# Minibinder design review: ABM domain-containing protein

The target was an ABM domain-containing protein.

Target sequence: MTEPESGLFLVVTIKPRKDRLAEAEAQLQSMRRQTLTEPGCVFMHLVQPRDDPDNWVMLEMFRSQAAWDEHMQQPYNTEGNRILEDLLREPSDLRLMDER

Starting binder: GLTEEDLAGLRRAQDIGKRELEANKAANEMTKAKLTKEAGSEEELAAVDKRIEEVKAIQAAAIQDVLDAGVKDLSPEKRAEAQRAFDEFMKSL

Computed backbone of the complex, before any changes:
């Protein structure tokens, strides 16, 4: 079995405005569904911490840095992030992590 | 009819839907070009259009979610009216 390059993992903290939750969730799921069509995306899960339910987390894995770079160039990702600007209390925090 | 207050959610959904539609068209052109270039057989080349249609179905579902979120608080009858207006708007683009 040929293993891919080291996976690239992300924990993205997302802070939706309380008066825009349905819209924020719809936009995030739209971006997630489209990102999952990319061969380089392994998984994306939008989750809500039980002890911090006002902040959401997108758990992501891409096959490689190159896969992430391609994802960042996708028009739906670029436009989705622009739409999100009005739906969040502050910009999302992206934390990139290498698999060990 | 939809009141002006009811229309606020619809109009936001229309704006977002238009922007997503435009981004999706650009993304699909990129995906089609990449898949066509990478196809190494007639079978793989023939499958490109099918794959693009699958992606379009996912994109259409995502756009529907935008409307649903924008009008979630409306009565079922008003949501149906908003759906018709939304469909007509998106078709005109």
């Amino acid at each position: 079995m040929t293993e891919p390059e080291s996976g690239l993992f992300l924990v993205v903290t997302i802070k939706p405005r309380k008066d825009r939750l349905a819209e924020a969730e719809a936009q995030l799921q739209s971006m997630r569904r489209q990102t999952l069509t990319e061969p380089g995306c392994v998984f994306m899960h939008l989750v809500q911490p039980r002890d911090d339910p006002d902040n959401w987390v997108m758990l992501e894995m891409f096959r490689s840095q190159a896969a992430w770079d391609e994802h960042m160039q996708q028009p739906y990702n670029t436009e989705g992030n622009r739409i999100l600007e009005d739906l969040l209390r502050e910009p999302s925090d992206l934390r990139l992590m290498d698999e060990r | 009819g939809l009141t002006e207050e009811d229309l606020a959610g619809l109009r936001r959904a229309q704006d977002i839907g238009k922007r997503e539609l435009e981004a999706n068209k650009a993304a699909n052109e990129m995906t089609k070009a990449k898949l066509t270039k990478e196809a190494g057989s007639e079978e793989e080349l023939a499958a490109v259009d099918k794959r693009i249609e699958e992606v379009k179905a996912i994109q259409a579902a995502a756009i529907q979610d935008v409307l649903d979120a924008g009008v979630k608080d409306l009565s079922p009858e008003k949501r149906a009216e908003a759906q018709r207006a939304f469909d007509e708007f998106m078709k005109s683009l």

All structures were computer models, and all binding effects were predicted from them rather than measured.

## The loop and the two contact helices

Round 1 introduced D73G, and predicted binding became looser. The binder's D73 lay in a loop without a lasting target contact, and the variant could not be placed reliably. Glycine may have made the loop too flexible.

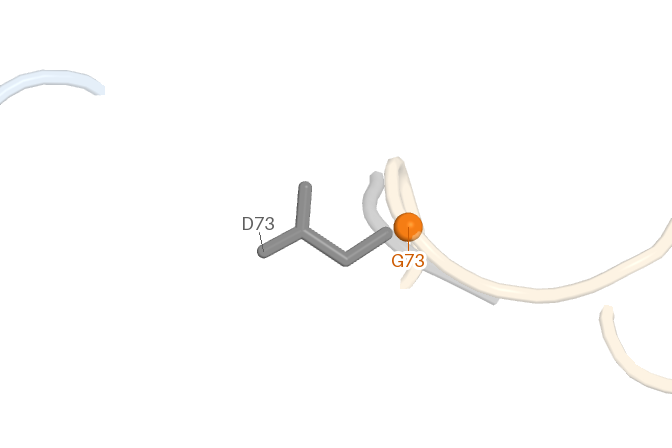
D73G overlaid on the earlier pose, with the old side chain gray and the new residue orange; target residues, blue in close-ups, are too distant to appear. In every panel, a dashed line is a polar contact in that particular model; a bond that most other predictions lack is treated as absent in the text.

In round 2, introducing E20L/A61E greatly increased predicted affinity, and the variant became the running best. On binder helix 1, E20 had hydrogen-bonded to target Q27 and S30, whereas leucine lay against target I83. Position 61, on helix 2, only grazed target R33 before and after, while binder A69 gained contact with target E23. Replacing a charge that is costly to bury with a hydrophobic contact plausibly helped, but neither mutation was tested alone.

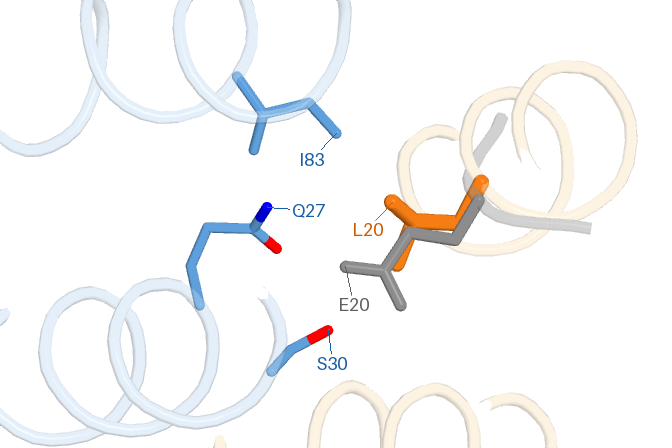
E20L with target Q27, S30 and I83.

The I58T/Q59S variant of round 3 was predicted to bind far less strongly. On helix 2, I58 had rested against target R33, and Q59 had both packed against and hydrogen-bonded to target Q34. No dependable pose emerged, but the shorter side chains may have fallen short of these partners.

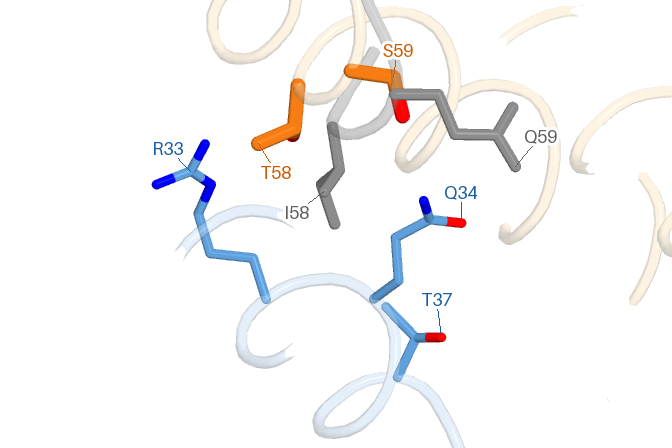
I58T/Q59S overlaid on the earlier pose, with target R33, Q34 and T37.

In round 4, the computed effect of A27S on binding was highly favorable, and the mutation was carried forward. The helix 1 alanine had touched target P75 and Y76. Serine stayed against Y76 and added hydrogen bonds to its backbone and to target Q74. A hydroxyl apparently satisfied these polar groups while adding little bulk.

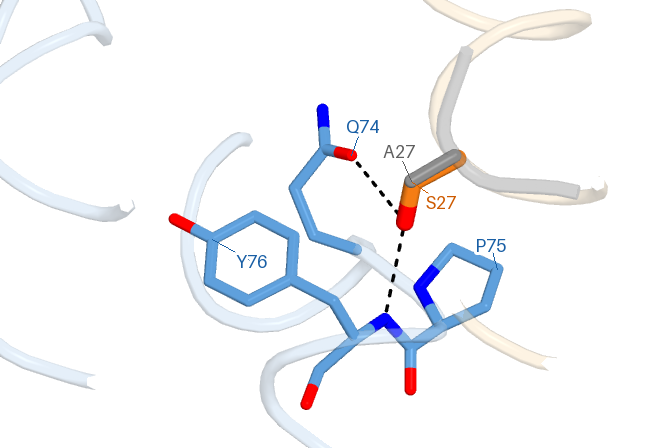
A27S with target Q74, P75 and Y76.

With I16T/A23L in round 5, modelled binding became much looser. On helix 1, I16 had contacted target I83, and A23 had sat against target E79. The variant had no trustworthy placement. Threonine may have weakened a hydrophobic contact, or leucine may have crowded the target helix.

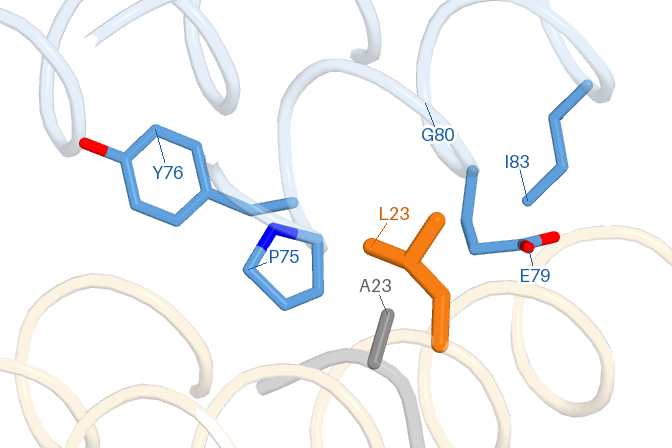
A23L with target P75, Y76, E79, G80 and I83.

## The edges and middle of the interface

Introducing D15K/E53V in round 6 decreased predicted affinity. Neither position, on helices 1 and 2 respectively, engaged the target consistently before or after. Elsewhere, packing was lost between binder R12 and target R20, and between binder A69 and target A22. The effect seemed indirect, and its cause was unclear.

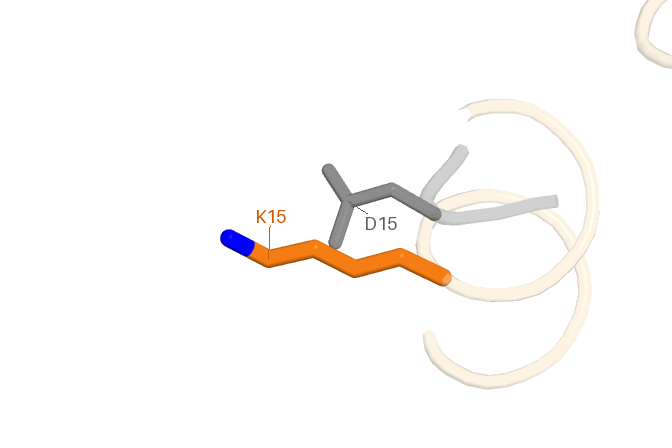
D15K, with no target residue near enough to draw.

Round 7's R12N/A69H variant was expected to bind far less strongly. R12, on helix 1, had formed a salt bridge with target E23 and leaned on target R20 despite their like charges; asparagine did neither. On helix 2, histidine kept the contacts with target A22 and E23 and added target A26. Some packing appeared elsewhere, but binder Q59 lost its hydrogen bond to target Q34, and binder K72 left target A22. The extra packing apparently could not offset these losses.

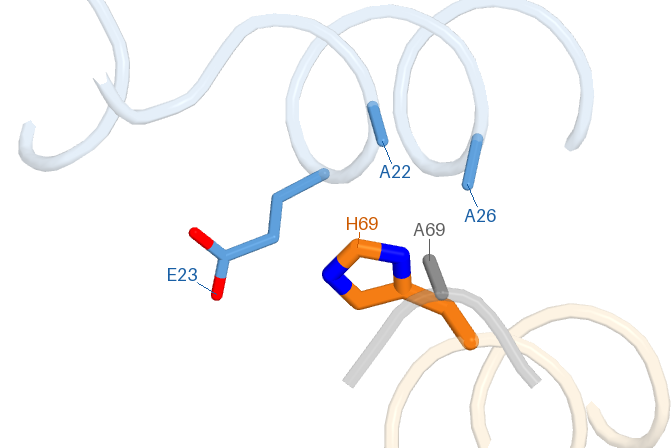
A69H with target A22, E23 and A26.

The predicted effect of V55N in round 8 was detrimental. Valine on helix 2 had fitted against target T37, which asparagine only brushed. The loss of this small nonpolar contact was the likely cost.

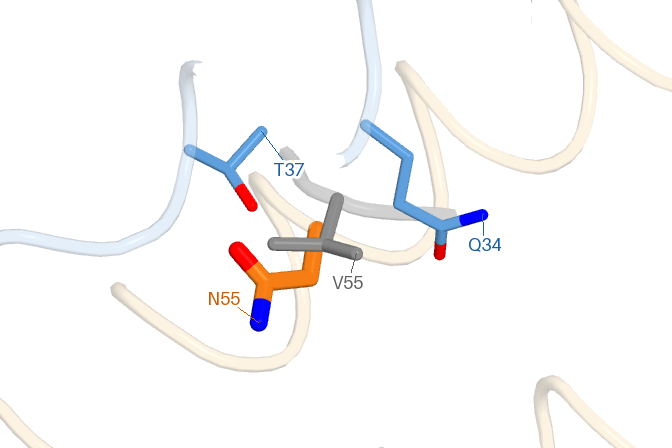
V55N with target Q34 and T37.

When round 9 introduced A23E, computed binding was much looser. The binder's alanine had lain against target E79, so glutamate would bring both bulk and negative charge to an acidic neighbor. No reliable pose confirmed this, although crowding would also fit the leucine variant of round 5.

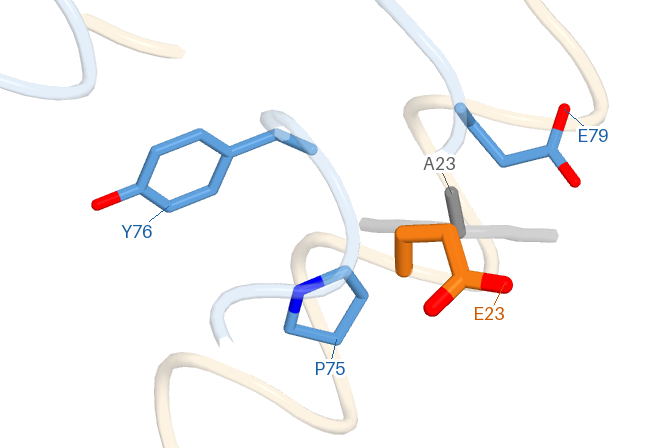
A23E with target P75, Y76 and E79.

Introducing R12M/I16V in round 10 sharply decreased predicted affinity. Methionine touched target E23 but could not replace the salt bridge, while the smaller valine still reached target I83. A new salt bridge from binder E61 to target R33 seemingly did not compensate. Either mutation could have contributed.

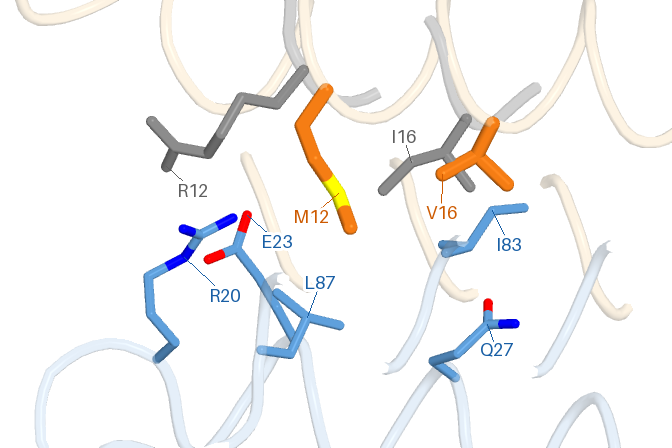
R12M/I16V with target R20, E23, Q27, I83 and L87.

The R12I/I16P variant of round 11 bound far less strongly in the prediction. Isoleucine made no stable target contact, and proline, which tends to disrupt helices, only skimmed target R82 and I83. Helix 2 gained some packing, but binder R19 lost contact with target I83, and binder N24 lost its hydrogen bond to target Q34. This suggested that helix 1 had become less well seated.

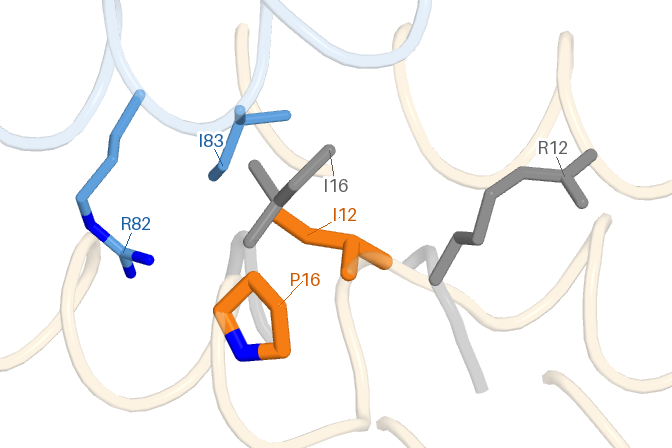
R12I/I16P with target R82 and I83, the old binder overlaid on the new pose.

In round 12, the modelled effect of N24S was strongly detrimental. The helix 1 asparagine had hydrogen-bonded to target Q34, whereas serine scarcely reached target Q34 or Y76. Binder R12 also lost its packing against target R20. Polarity alone seemed insufficient at position 24 without the length to reach a partner.

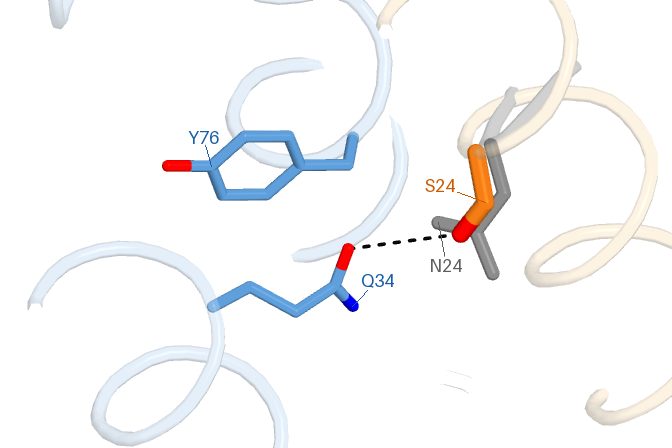
N24S with target Q34 and Y76.

## Around target P75 and S30

With A26R/M30R in round 13, predicted binding became much looser. Both helix 1 residues had rested on target P75, whose ring offers a nonpolar surface. The variant could not be positioned with confidence, but two long, charged side chains would plausibly suit that surface poorly.

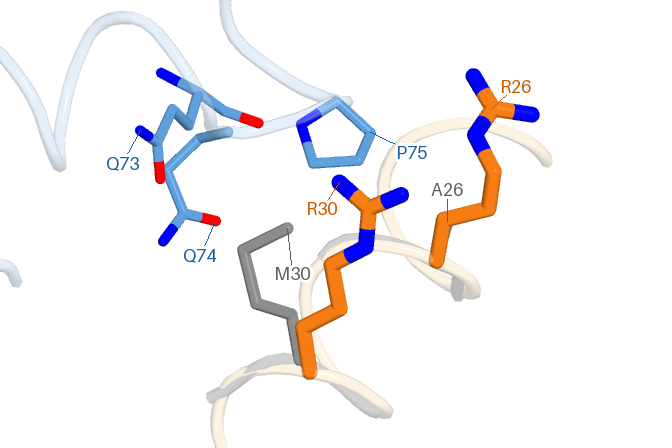
A26R/M30R overlaid on the earlier pose, with target Q73, Q74 and P75.

Introducing L20M/A62G in round 14 increased predicted affinity, giving a new running best. Binder L20 had packed against target I83, and binder A62 against target S30. Methionine made only glancing contact with target Q27, S30 and I83, as did glycine with target S30 and R33. These lighter contacts did not explain the gain, and neither mutation could be credited separately.

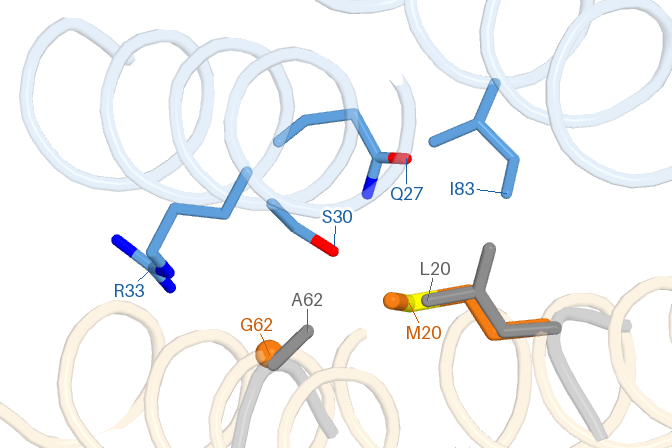
L20M/A62G with target Q27, S30, R33 and I83.

Round 15's S27M/A69V variant was predicted to bind far less strongly, and no convincing pose emerged. Methionine lacked the hydroxyl that had bonded to target Q74 and the Y76 backbone, and may have been too large. Valine could also have crowded target A22 and E23, where alanine had fitted.

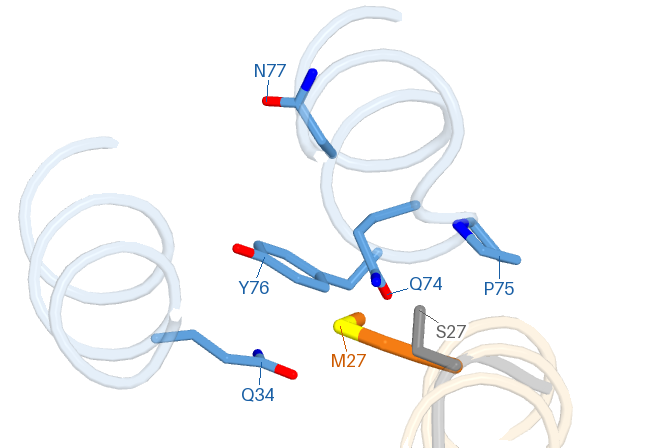
S27M overlaid on the earlier pose, with target Q34, Q74, P75, Y76 and N77.

## Around target T37 and the interface rim

In round 16, the computed effect of S27A/V55Q was roughly neutral, and the running best stayed. Alanine gave up the hydrogen bonds to target Q74 and Y76 and returned to packing against P75 and Y76. Glutamine kept contact with target T37 and hydrogen-bonded to it, which the shorter asparagine had not done. A gain at binder position 55 may have balanced a loss at 27.

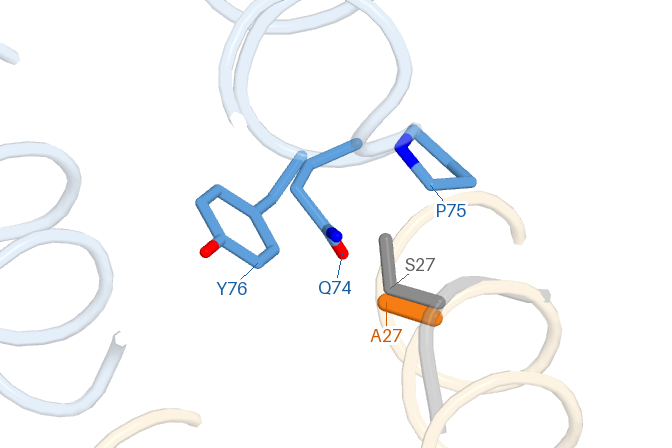
S27A with target Q74, P75 and Y76.

When round 17 introduced K34R, predicted binding held about steady, and the mutation was not kept. The helix 1 lysine had only grazed target E70 in the running best, and arginine came equally lightly against target P39. Exchanging one marginal contact for another seemed to matter little.

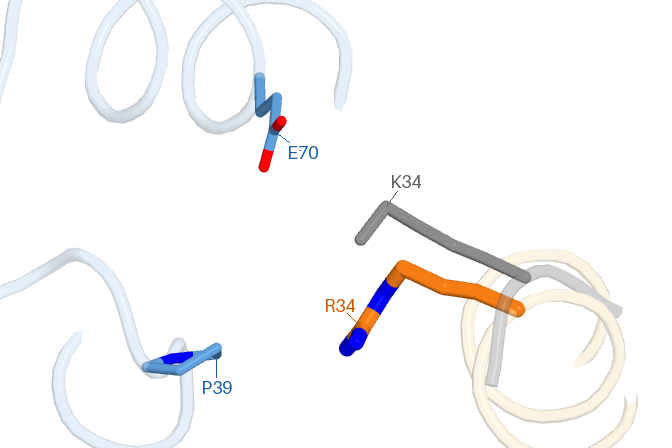
K34R with target P39 and E70.

Introducing R12D/A69Y in round 18 decreased predicted affinity. Aspartate lost arginine's contacts with target R20 and E23, while tyrosine retained target E23 but not A22. Binder I58 gained contact with target Q34, but binder R19 and K72 parted from target I83 and A22, respectively. The missing salt bridge was again a plausible cause.

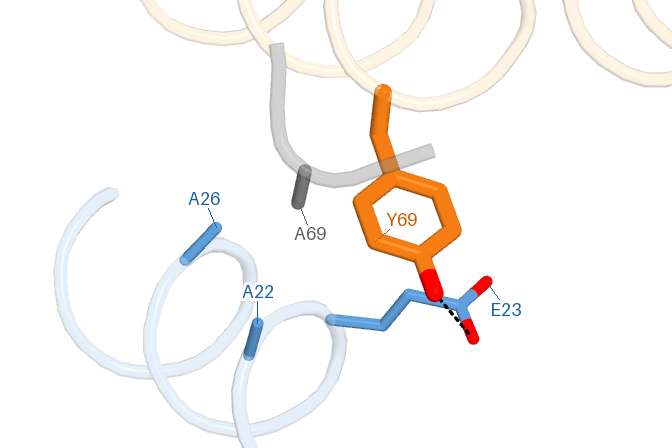
A69Y with target A22, E23 and A26.

The V55W/I58V variant of round 19 was expected to bind about as strongly as the running best and was not adopted. Tryptophan retained target T37, reached target Q34 and Y76, and hydrogen-bonded to Q34. Valine kept target R33 and added Q34. Binder T31, R51 and E61 also gained contacts, so the richer interface did not explain the level result.

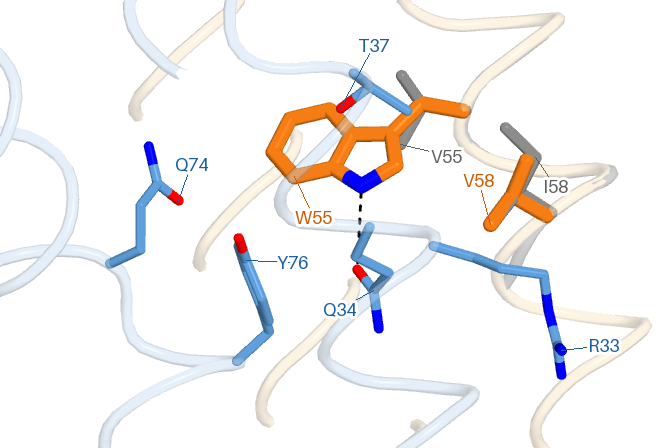
V55W/I58V with target R33, Q34, T37, Q74 and Y76.

## The whole interface

The overall best design came from round 14. It carried E20M/A27S/A61E/A62G relative to the start, had a confidently modelled interface and was predicted to bind far better.

Final binder: GLTEEDLAGLRRAQDIGKRMLEANKASNEMTKAKLTKEAGSEEELAAVDKRIEEVKAIQAEGIQDVLDAGVKDLSPEKRAEAQRAFDEFMKSL

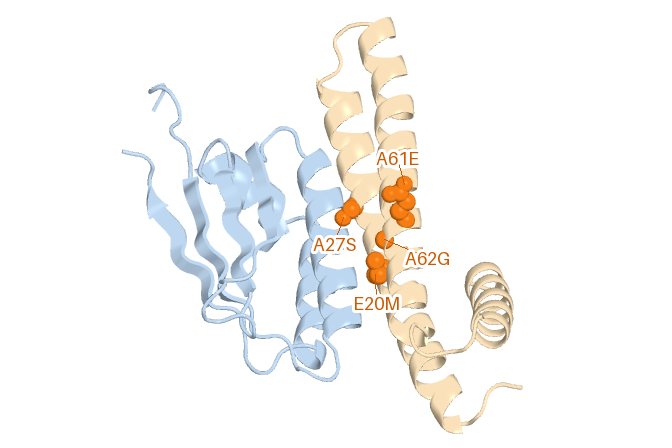
The final complex, with the target pale blue, the binder pale orange and side chains that differ from the start as orange spheres.

The predictions favored polar side chains of the right length on binder helix 1: asparagine at 24 for target Q34, and serine at 27 for target Q74 and the Y76 backbone. Single mutations supported both. They also favored a small, uncharged residue at binder 23, beside target E79, and one at 55 able to pack against target T37. Valine served there, with glutamine and tryptophan tolerated in paired mutations.

Less directly, paired mutations favored leucine or methionine at binder 20, I16 against target I83, and R12 opposite target E23. They likewise supported keeping binder A26 and M30 on target P75, binder I58 and Q59 on target R33 and Q34, and alanine at 69. The salt bridges from binder R19 to target E79 and from binder D65 to target R33 remained untested.

The predictions disfavored bulky residues at binder 23 or 27, arginines around target P75, proline within helix 1, glycine at loop position 73, and shortened partners for target Q34. Additional contacts alone did not ensure better predicted binding.